Scientist: The target is a gamma-butyrobetaine hydroxylase-like N-terminal domain-containing protein from Chlamydiota: MTALQIKEIRQKDNYHFSIEWTDGKVIDYRLSDLQKMCPCANCVDGSTGERKTNAKFVDEQVRAVKIASVGRYAIRIDFTSGCSMGIYNFEDLRFI

The starting minibinder is: GPGGKIHPERPEKDIKHYSEKHMKWDIRELRKQLRKLPKNKSYRRILRKVKKDYRILLKLKNQ

The predicted pose of the binder on its target:
């Protein structure tokens, strides 16, 4: 009953999208910020959990090739930079 | 939309067939990712939740 769910995901422009949760909260996200936090195996060491990539090299104007849902719990973002297959849990997105 | 492919969330009223196929795909992909990222608690939690939804869907289809 109290679990947060997604009501809507809306693209705002080439560099931003927003999420609205069922409790009415709306949060805007910048795609470059999300790439800096990408959890995929190219960006994060599978053994240690430490980040392998440097945020300084993320293009501030990166866009998404694809944003796809993963169940009702997450999105996968494939970036124009080639960074792909990162899965972003909505609960984590809500509280960053 | 421009610059990316943002898909709307699944339609609620007729999602059974789409949801089952999508859930199977998501489970398979999450298992692949967890082999590469065994310490990723977020992916494991997502997988557990999708598997739970899938089990519920199967029960509903069998009624």
């Amino acid at each position: 009953m109290t679990a947060l769910q997604i009501k809507e995901i809306r693209q705002k422009d080439n560099y931003h999208f927003s999420i609205e949760w069922t409790d009415g909260k709306v949060i805007d996200y910048r795609l470059s910020d999300l790439q800096k936090m990408c959890p995929c195996a190219n960006c994060v060491d599978g053994s240690t959990g430490e980040r392998k990539t440097n945020a300084k090299f993320v293009d501030e104007q990166v866009r998404a090739v694809k944003i796809a849902s993963v169940g009702r719990y997450a999105i996968r973002i494939d970036f124009t930079s080639g960074c792909s297959m990162g899965i972003y849990n909505f609960e984590d997105l809500r509280f960053i | 939309g421009p610059g990316g492919k943002i898909h709307p969330e699944r339609p609620e009223k007729d999602i059974k067939h789409y949801s089952e196929k999508h859930m199977k795909w998501d489970i398979r992909e999450l298992r692949k990712q967890l082999r590469k990222l065994p310490k990723n608690k977020s992916y494991r939690r997502i997988l557990r939740k999708v598997k739970k939804d899938y089990r519920i869907l199967l029960k509903l289809k069998n009624q």

Colleague: All structures and effects on binding here are computed, not measured.

Scientist: Do serine in place of Arg10 and alanine in place of Leu37 strengthen the binder's hold?

Colleague: No, predicted binding stays about the same, so neither is kept. Position 10 makes no lasting contact either way. Leu37 rests against target Cys40 and Ala41, while the smaller alanine only grazes Ala41 and Gly46. The binder shifts, and new contacts, including Trp25 against target Arg76, may compensate.

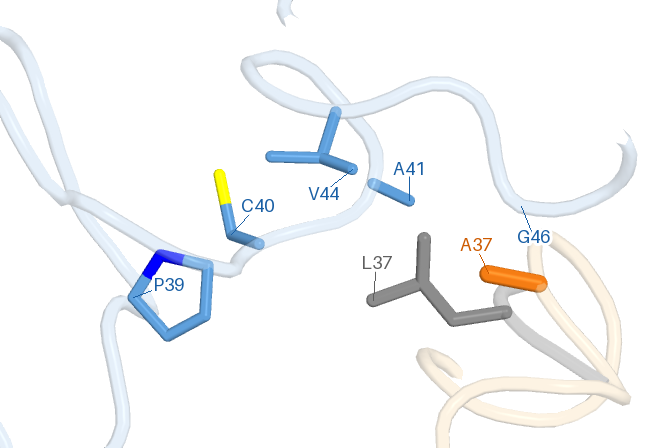
Alanine in place of Leu37 near target Cys40 and Ala41, with the old side chain gray, the new orange and target residues blue. Throughout, dashed lines are the polar contacts of just the one model drawn; the text follows the consensus of the predictions, so the two can differ.

Scientist: Is threonine in place of Arg10, with valine in place of Gln33, an improvement or a regression?

Colleague: A predicted regression. Thr10 gains contact with target Lys7 and Glu8, and Val33 sits against target Met85, which glutamine only brushed. These gains don't explain the decline.

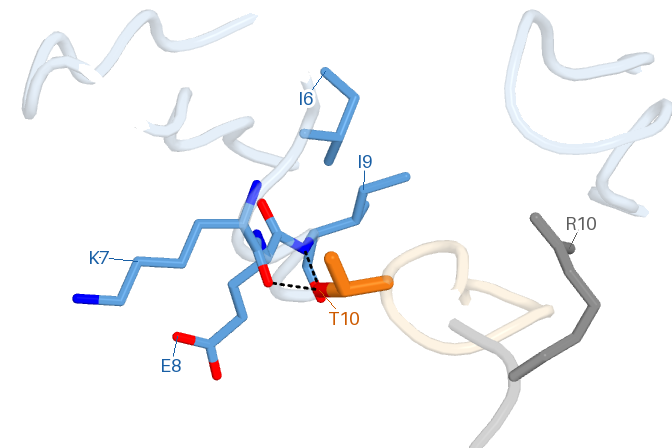
Threonine in place of Arg10 near target Lys7 and Glu8, with the old binder overlaid on the new pose.

Scientist: Can you tell me whether proline in place of Leu37, with lysine in place of Ile46, improves or worsens binding?

Colleague: It greatly worsens predicted binding, and the binder cannot be placed reliably. Ile46 normally lies against target Ala74 and Asn89. Burying a charge there could be costly, though proline might also distort the binder's loop.

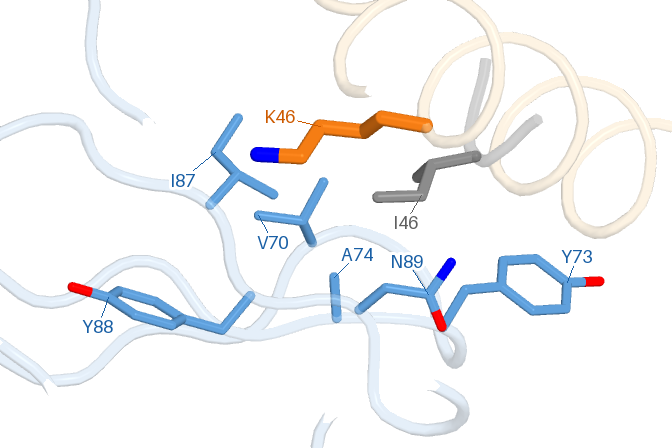
Lysine in place of Ile46, overlaid on the earlier pose near target Ala74 and Asn89.

Scientist: Do glutamine in place of His22 and tryptophan in place of Asp53 strengthen binding?

Colleague: No, computed binding gets far weaker, with no dependable pose. His22 has no regular partner, but Asp53 forms a salt bridge with target Arg72 and a hydrogen bond with target Tyr73. Losing that carboxylate is a plausible cause.

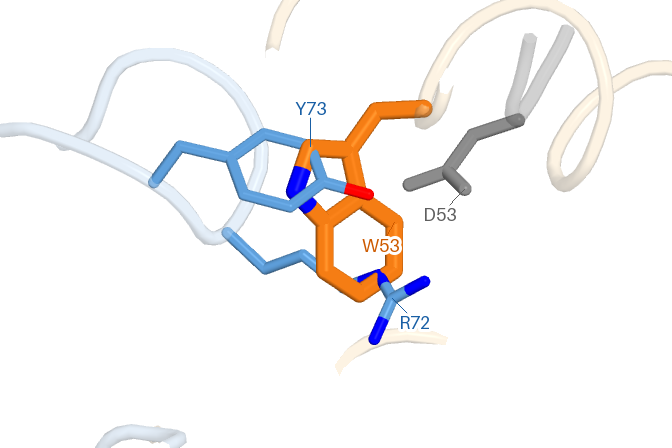
Tryptophan in place of Asp53, overlaid on the earlier pose beside target Arg72 and Tyr73.

Scientist: Is serine in place of Pro2, with methionine in place of Tyr43, a step forward or back?

Colleague: Neither; it is predicted to perform on par. Position 2 stays unengaged. Methionine keeps tyrosine's packing against target Ile87, which may suffice, although the hydrogen bond to that residue's backbone and the contact with target Pro39 disappear.

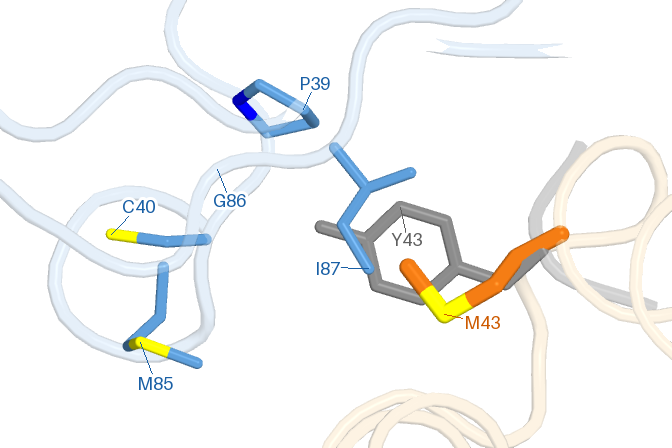
Methionine in place of Tyr43 near target Pro39 and Ile87.

Scientist: Does glutamate in place of Tyr43, with histidine in place of Lys49, improve or worsen binding?

Colleague: It sharply worsens modelled binding. The binder shifts, and His49 still meets target Tyr73 but lacks lysine's salt bridge to target Glu91. Glu43 retains only packing against target Ile87, as methionine did, so its charge may suit this nonpolar patch poorly.

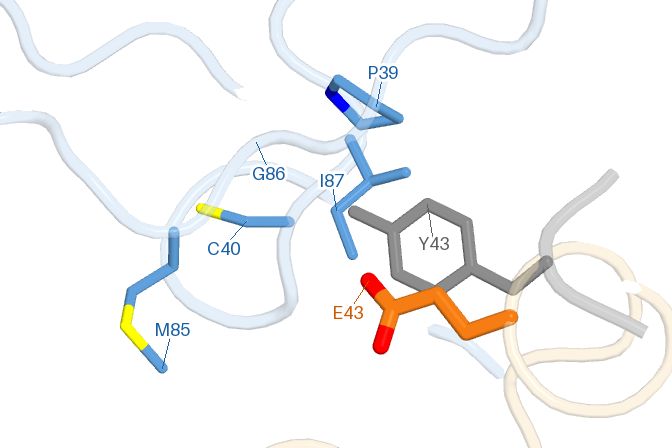
Glutamate in place of Tyr43 near target Pro39 and Ile87.

Scientist: Do methionine in place of Tyr18 and asparagine in place of Lys49 strengthen the starting design's binding?

Colleague: Yes, predicted binding strengthens, and this becomes the best design so far. Met18 lies against target Arg72, whereas tyrosine had no lasting contact, and binder Pro11 gains target Ile9. Asn49 keeps target Tyr73 without the salt bridge, suggesting that bridge is dispensable. Neither substitution can be credited alone.

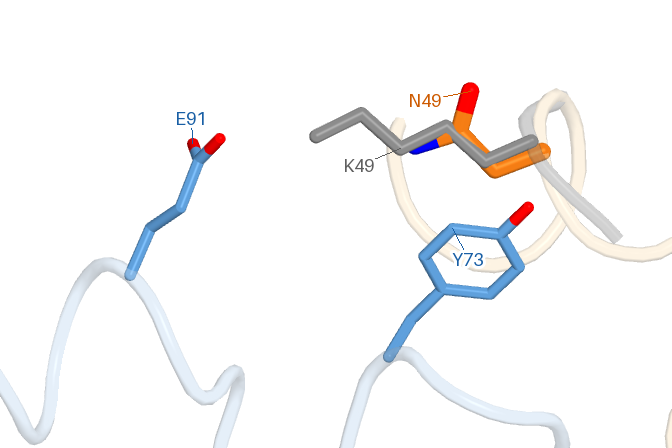
Asparagine in place of Lys49 near target Tyr73 and Glu91.

Scientist: Against that design, is tyrosine in place of Pro11, with glutamine in place of Asp26, an improvement or a regression?

Colleague: Neither; the prediction is about level, so they aren't kept. Tyr11 loses target Ile9 but hydrogen-bonds to the backbone of target Arg72. Gln26 retains aspartate's contacts and adds a hydrogen bond to the backbone of target Ser69, without evident net benefit.

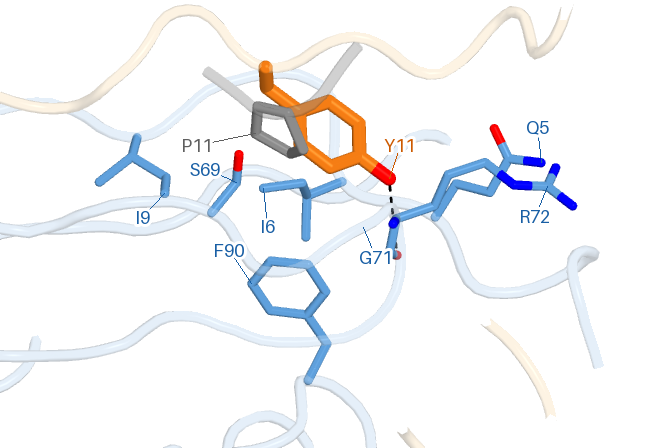
Tyrosine in place of Pro11 near target Ile6, Arg72 and Phe90.

Scientist: Can you tell me whether histidine in place of both Ile6 and Ile46 helps or hurts?

Colleague: It hurts predicted binding badly. His6 keeps target Gln11 and Ile67 and adds neighbors, while His46 trades target Ala74 for Ile87. Binder Asp26 and Lys39 lose hydrogen bonds to the target's backbone. Polar rings may fit poorly where isoleucines sat.

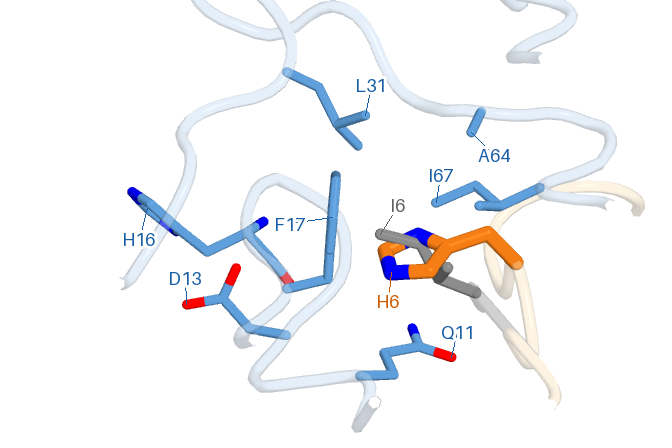
Histidine in place of binder Ile6 near target Gln11, His16 and Ile67.

Scientist: Do tyrosine in place of Gln33 and threonine in place of Ser42 strengthen binding?

Colleague: No, binding is expected to get much weaker. Tyr33 spreads across target Arg76, Met85 and Ile87, where glutamine only skimmed Met85. Thr42 meets target Asn89 but loses serine's hydrogen bond to target Asp92, and binder Lys39 loses its bond to target Ser47. Added bulk may disturb these polar contacts.

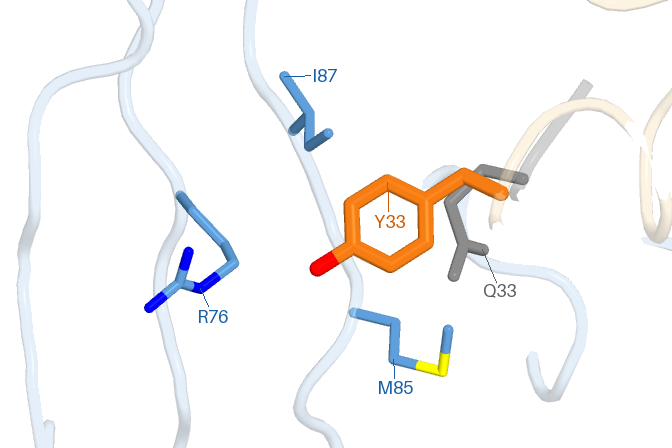
Tyrosine in place of Gln33 near target Arg76, Met85 and Ile87.

Scientist: Is serine in place of Pro11, with asparagine in place of Leu37, an improvement or a regression?

Colleague: A predicted improvement, making it the best design so far. Ser11 gives up proline's packing, and Asn37 meets target Gly46 instead of Cys40 and Ala41. The binder resettles: its Ile6 leaves target Gln11 and gains Ala68 and Ile75, while its His7 forms a backbone hydrogen bond with target Ser69. That rearrangement may explain the gain.

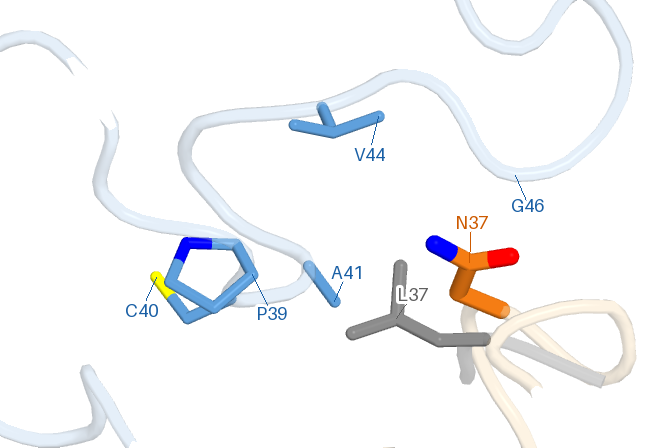
Asparagine in place of Leu37 near target Cys40, Ala41 and Gly46.

Scientist: From there, does alanine in place of Asn37, with leucine in place of Asn49, improve or worsen binding?

Colleague: Neither; it looks neutral in the prediction and isn't carried forward. Ala37 touches target Ala41 instead of Gly46, and Leu49 still leans on target Tyr73. Neither amide seems essential.

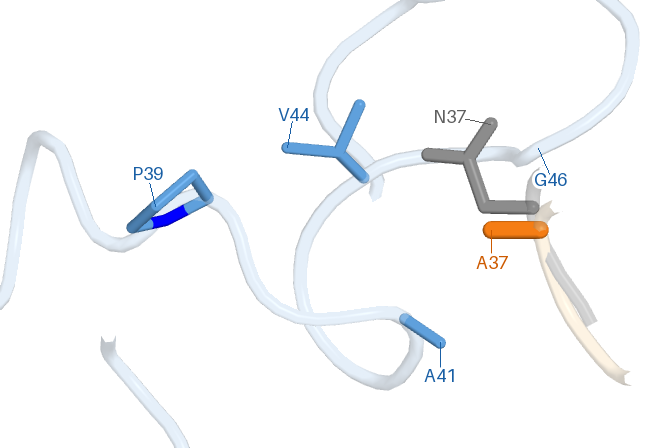
Alanine in place of Asn37 near target Ala41 and Gly46.

Scientist: Do asparagine in place of Lys39 and isoleucine in place of Asn49 strengthen binding?

Colleague: No, modelled binding gets far weaker. Asn39 hydrogen-bonds to the backbone of target Gly46, which lysine only grazed. Ile49 keeps target Tyr73, but binder Val50 and Asp53 lose their hold on that ring. Isoleucine branches next to the backbone, unlike leucine, and may unsettle this helix's fit.

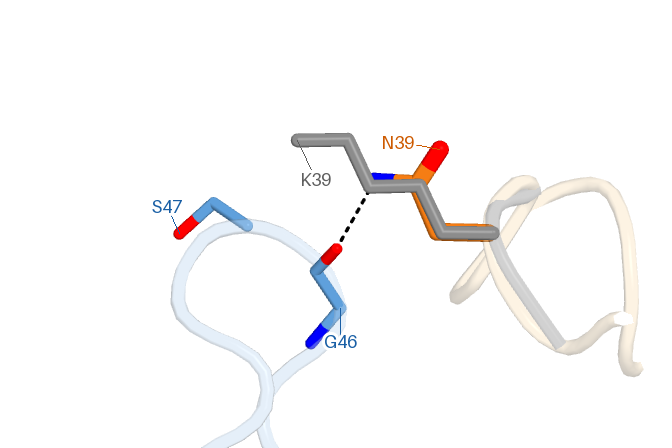
Asparagine in place of Lys39 near target Gly46 and Ser47.

Scientist: Is serine in place of Arg10, with lysine in place of Glu12, a gain or a loss?

Colleague: A predicted loss. Both positions only brush the target, before and after, yet binder Ile6 loses target Ala68 and binder His7 its bond to target Ser69. Ser10 was tolerated in the first trial, so the charge reversal may matter, though the surrounding design differs.

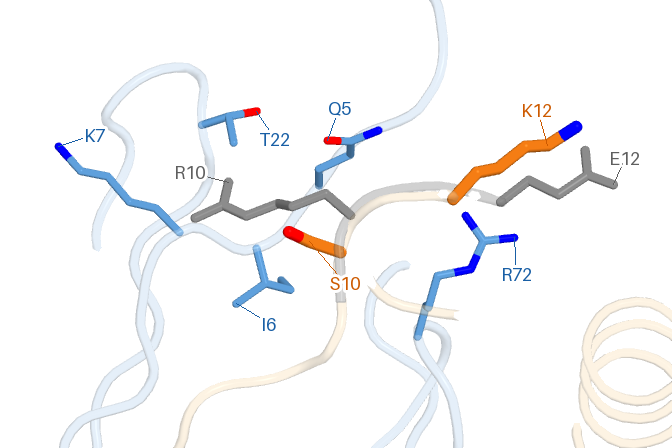
Serine in place of Arg10 and lysine in place of Glu12 near target Gln5, Ile6 and Arg72.

Scientist: Does isoleucine in place of Arg10, with leucine in place of Lys39, improve or worsen binding?

Colleague: It worsens computed binding. Old and new side chains scarcely reach the target, but binder Ile6 loses target Ala68 and Ile75, and binder His7 again loses its bond. The effect seems indirect.

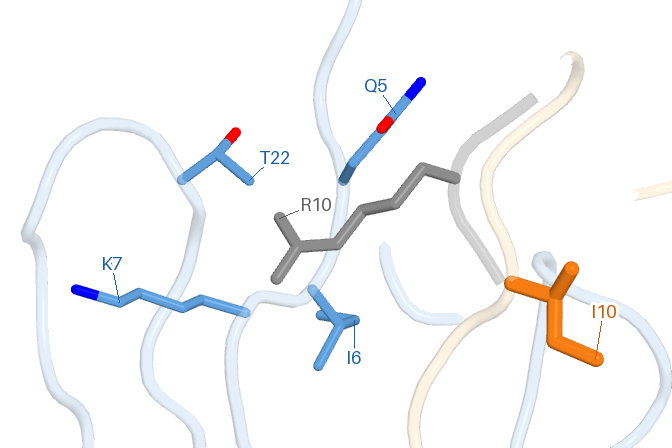
Isoleucine in place of Arg10 near target Gln5 and Ile6.

Scientist: Do histidine in place of Met18 and threonine in place of Asn49 strengthen binding?

Colleague: No, predicted binding gets weaker. His18 loses methionine's contacts with target Gly71 and Arg72. Thr49, branched like isoleucine, stays on target Tyr73, but binder Val50 leaves that ring and binder Asp53 no longer hydrogen-bonds to it. Either substitution could contribute.

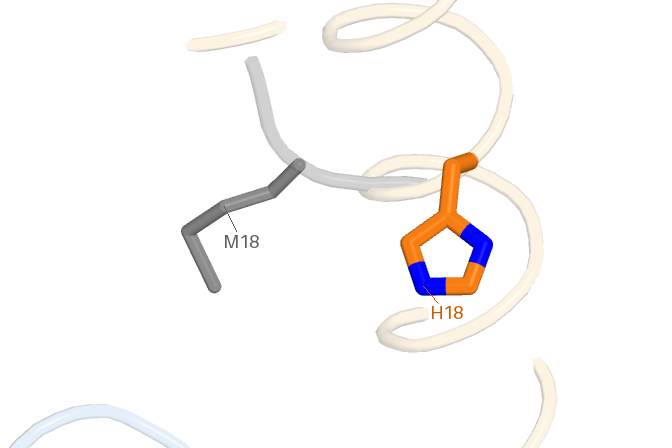
Histidine in place of Met18, with the old binder overlaid on the new pose.

Scientist: Which design is best overall?

Colleague: The one carrying Ser11, Met18, Asn37 and Asn49, predicted to bind far better than the start: GPGGKIHPERSEKDIKHMSEKHMKWDIRELRKQLRKNPKNKSYRRILRNVKKDYRILLKLKNQ

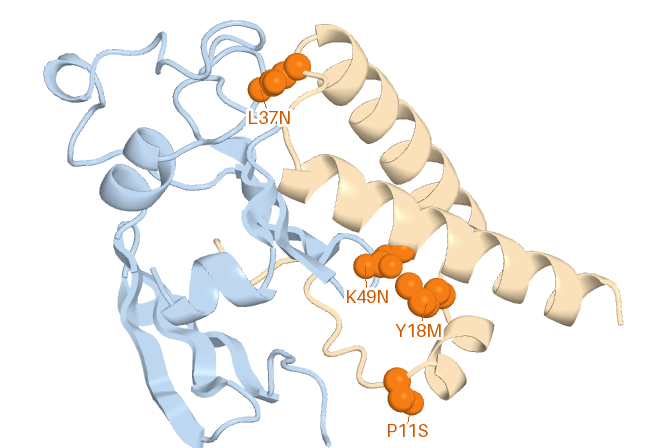
The final complex, with the target pale blue, the binder pale orange and side chains that differ from the start as orange spheres.

Scientist: What does this target want from a binder?

Colleague: The predictions favor hydrophobic side chains at binder Ile6, against target Ile67, Ala68 and Ile75; at Met18, against target Arg72; at Leu30 and Tyr43, against target Ile87; and at Ile46, against target Ala74. They also favor the binder's acidic Asp53 beside target Arg72 and Tyr73, and a backbone hydrogen bond between its His7 and target Ser69.

Binder position 37 accepts asparagine or alanine, 43 tolerates methionine, and 49 accepts asparagine or leucine. Because substitutions came in pairs, the cautions are inferences: avoid charged or polar replacements at 6, 43 and 46, a bulky uncharged residue at 53, branching next to the backbone at 49, and changes that loosen the binder's N-terminal loop.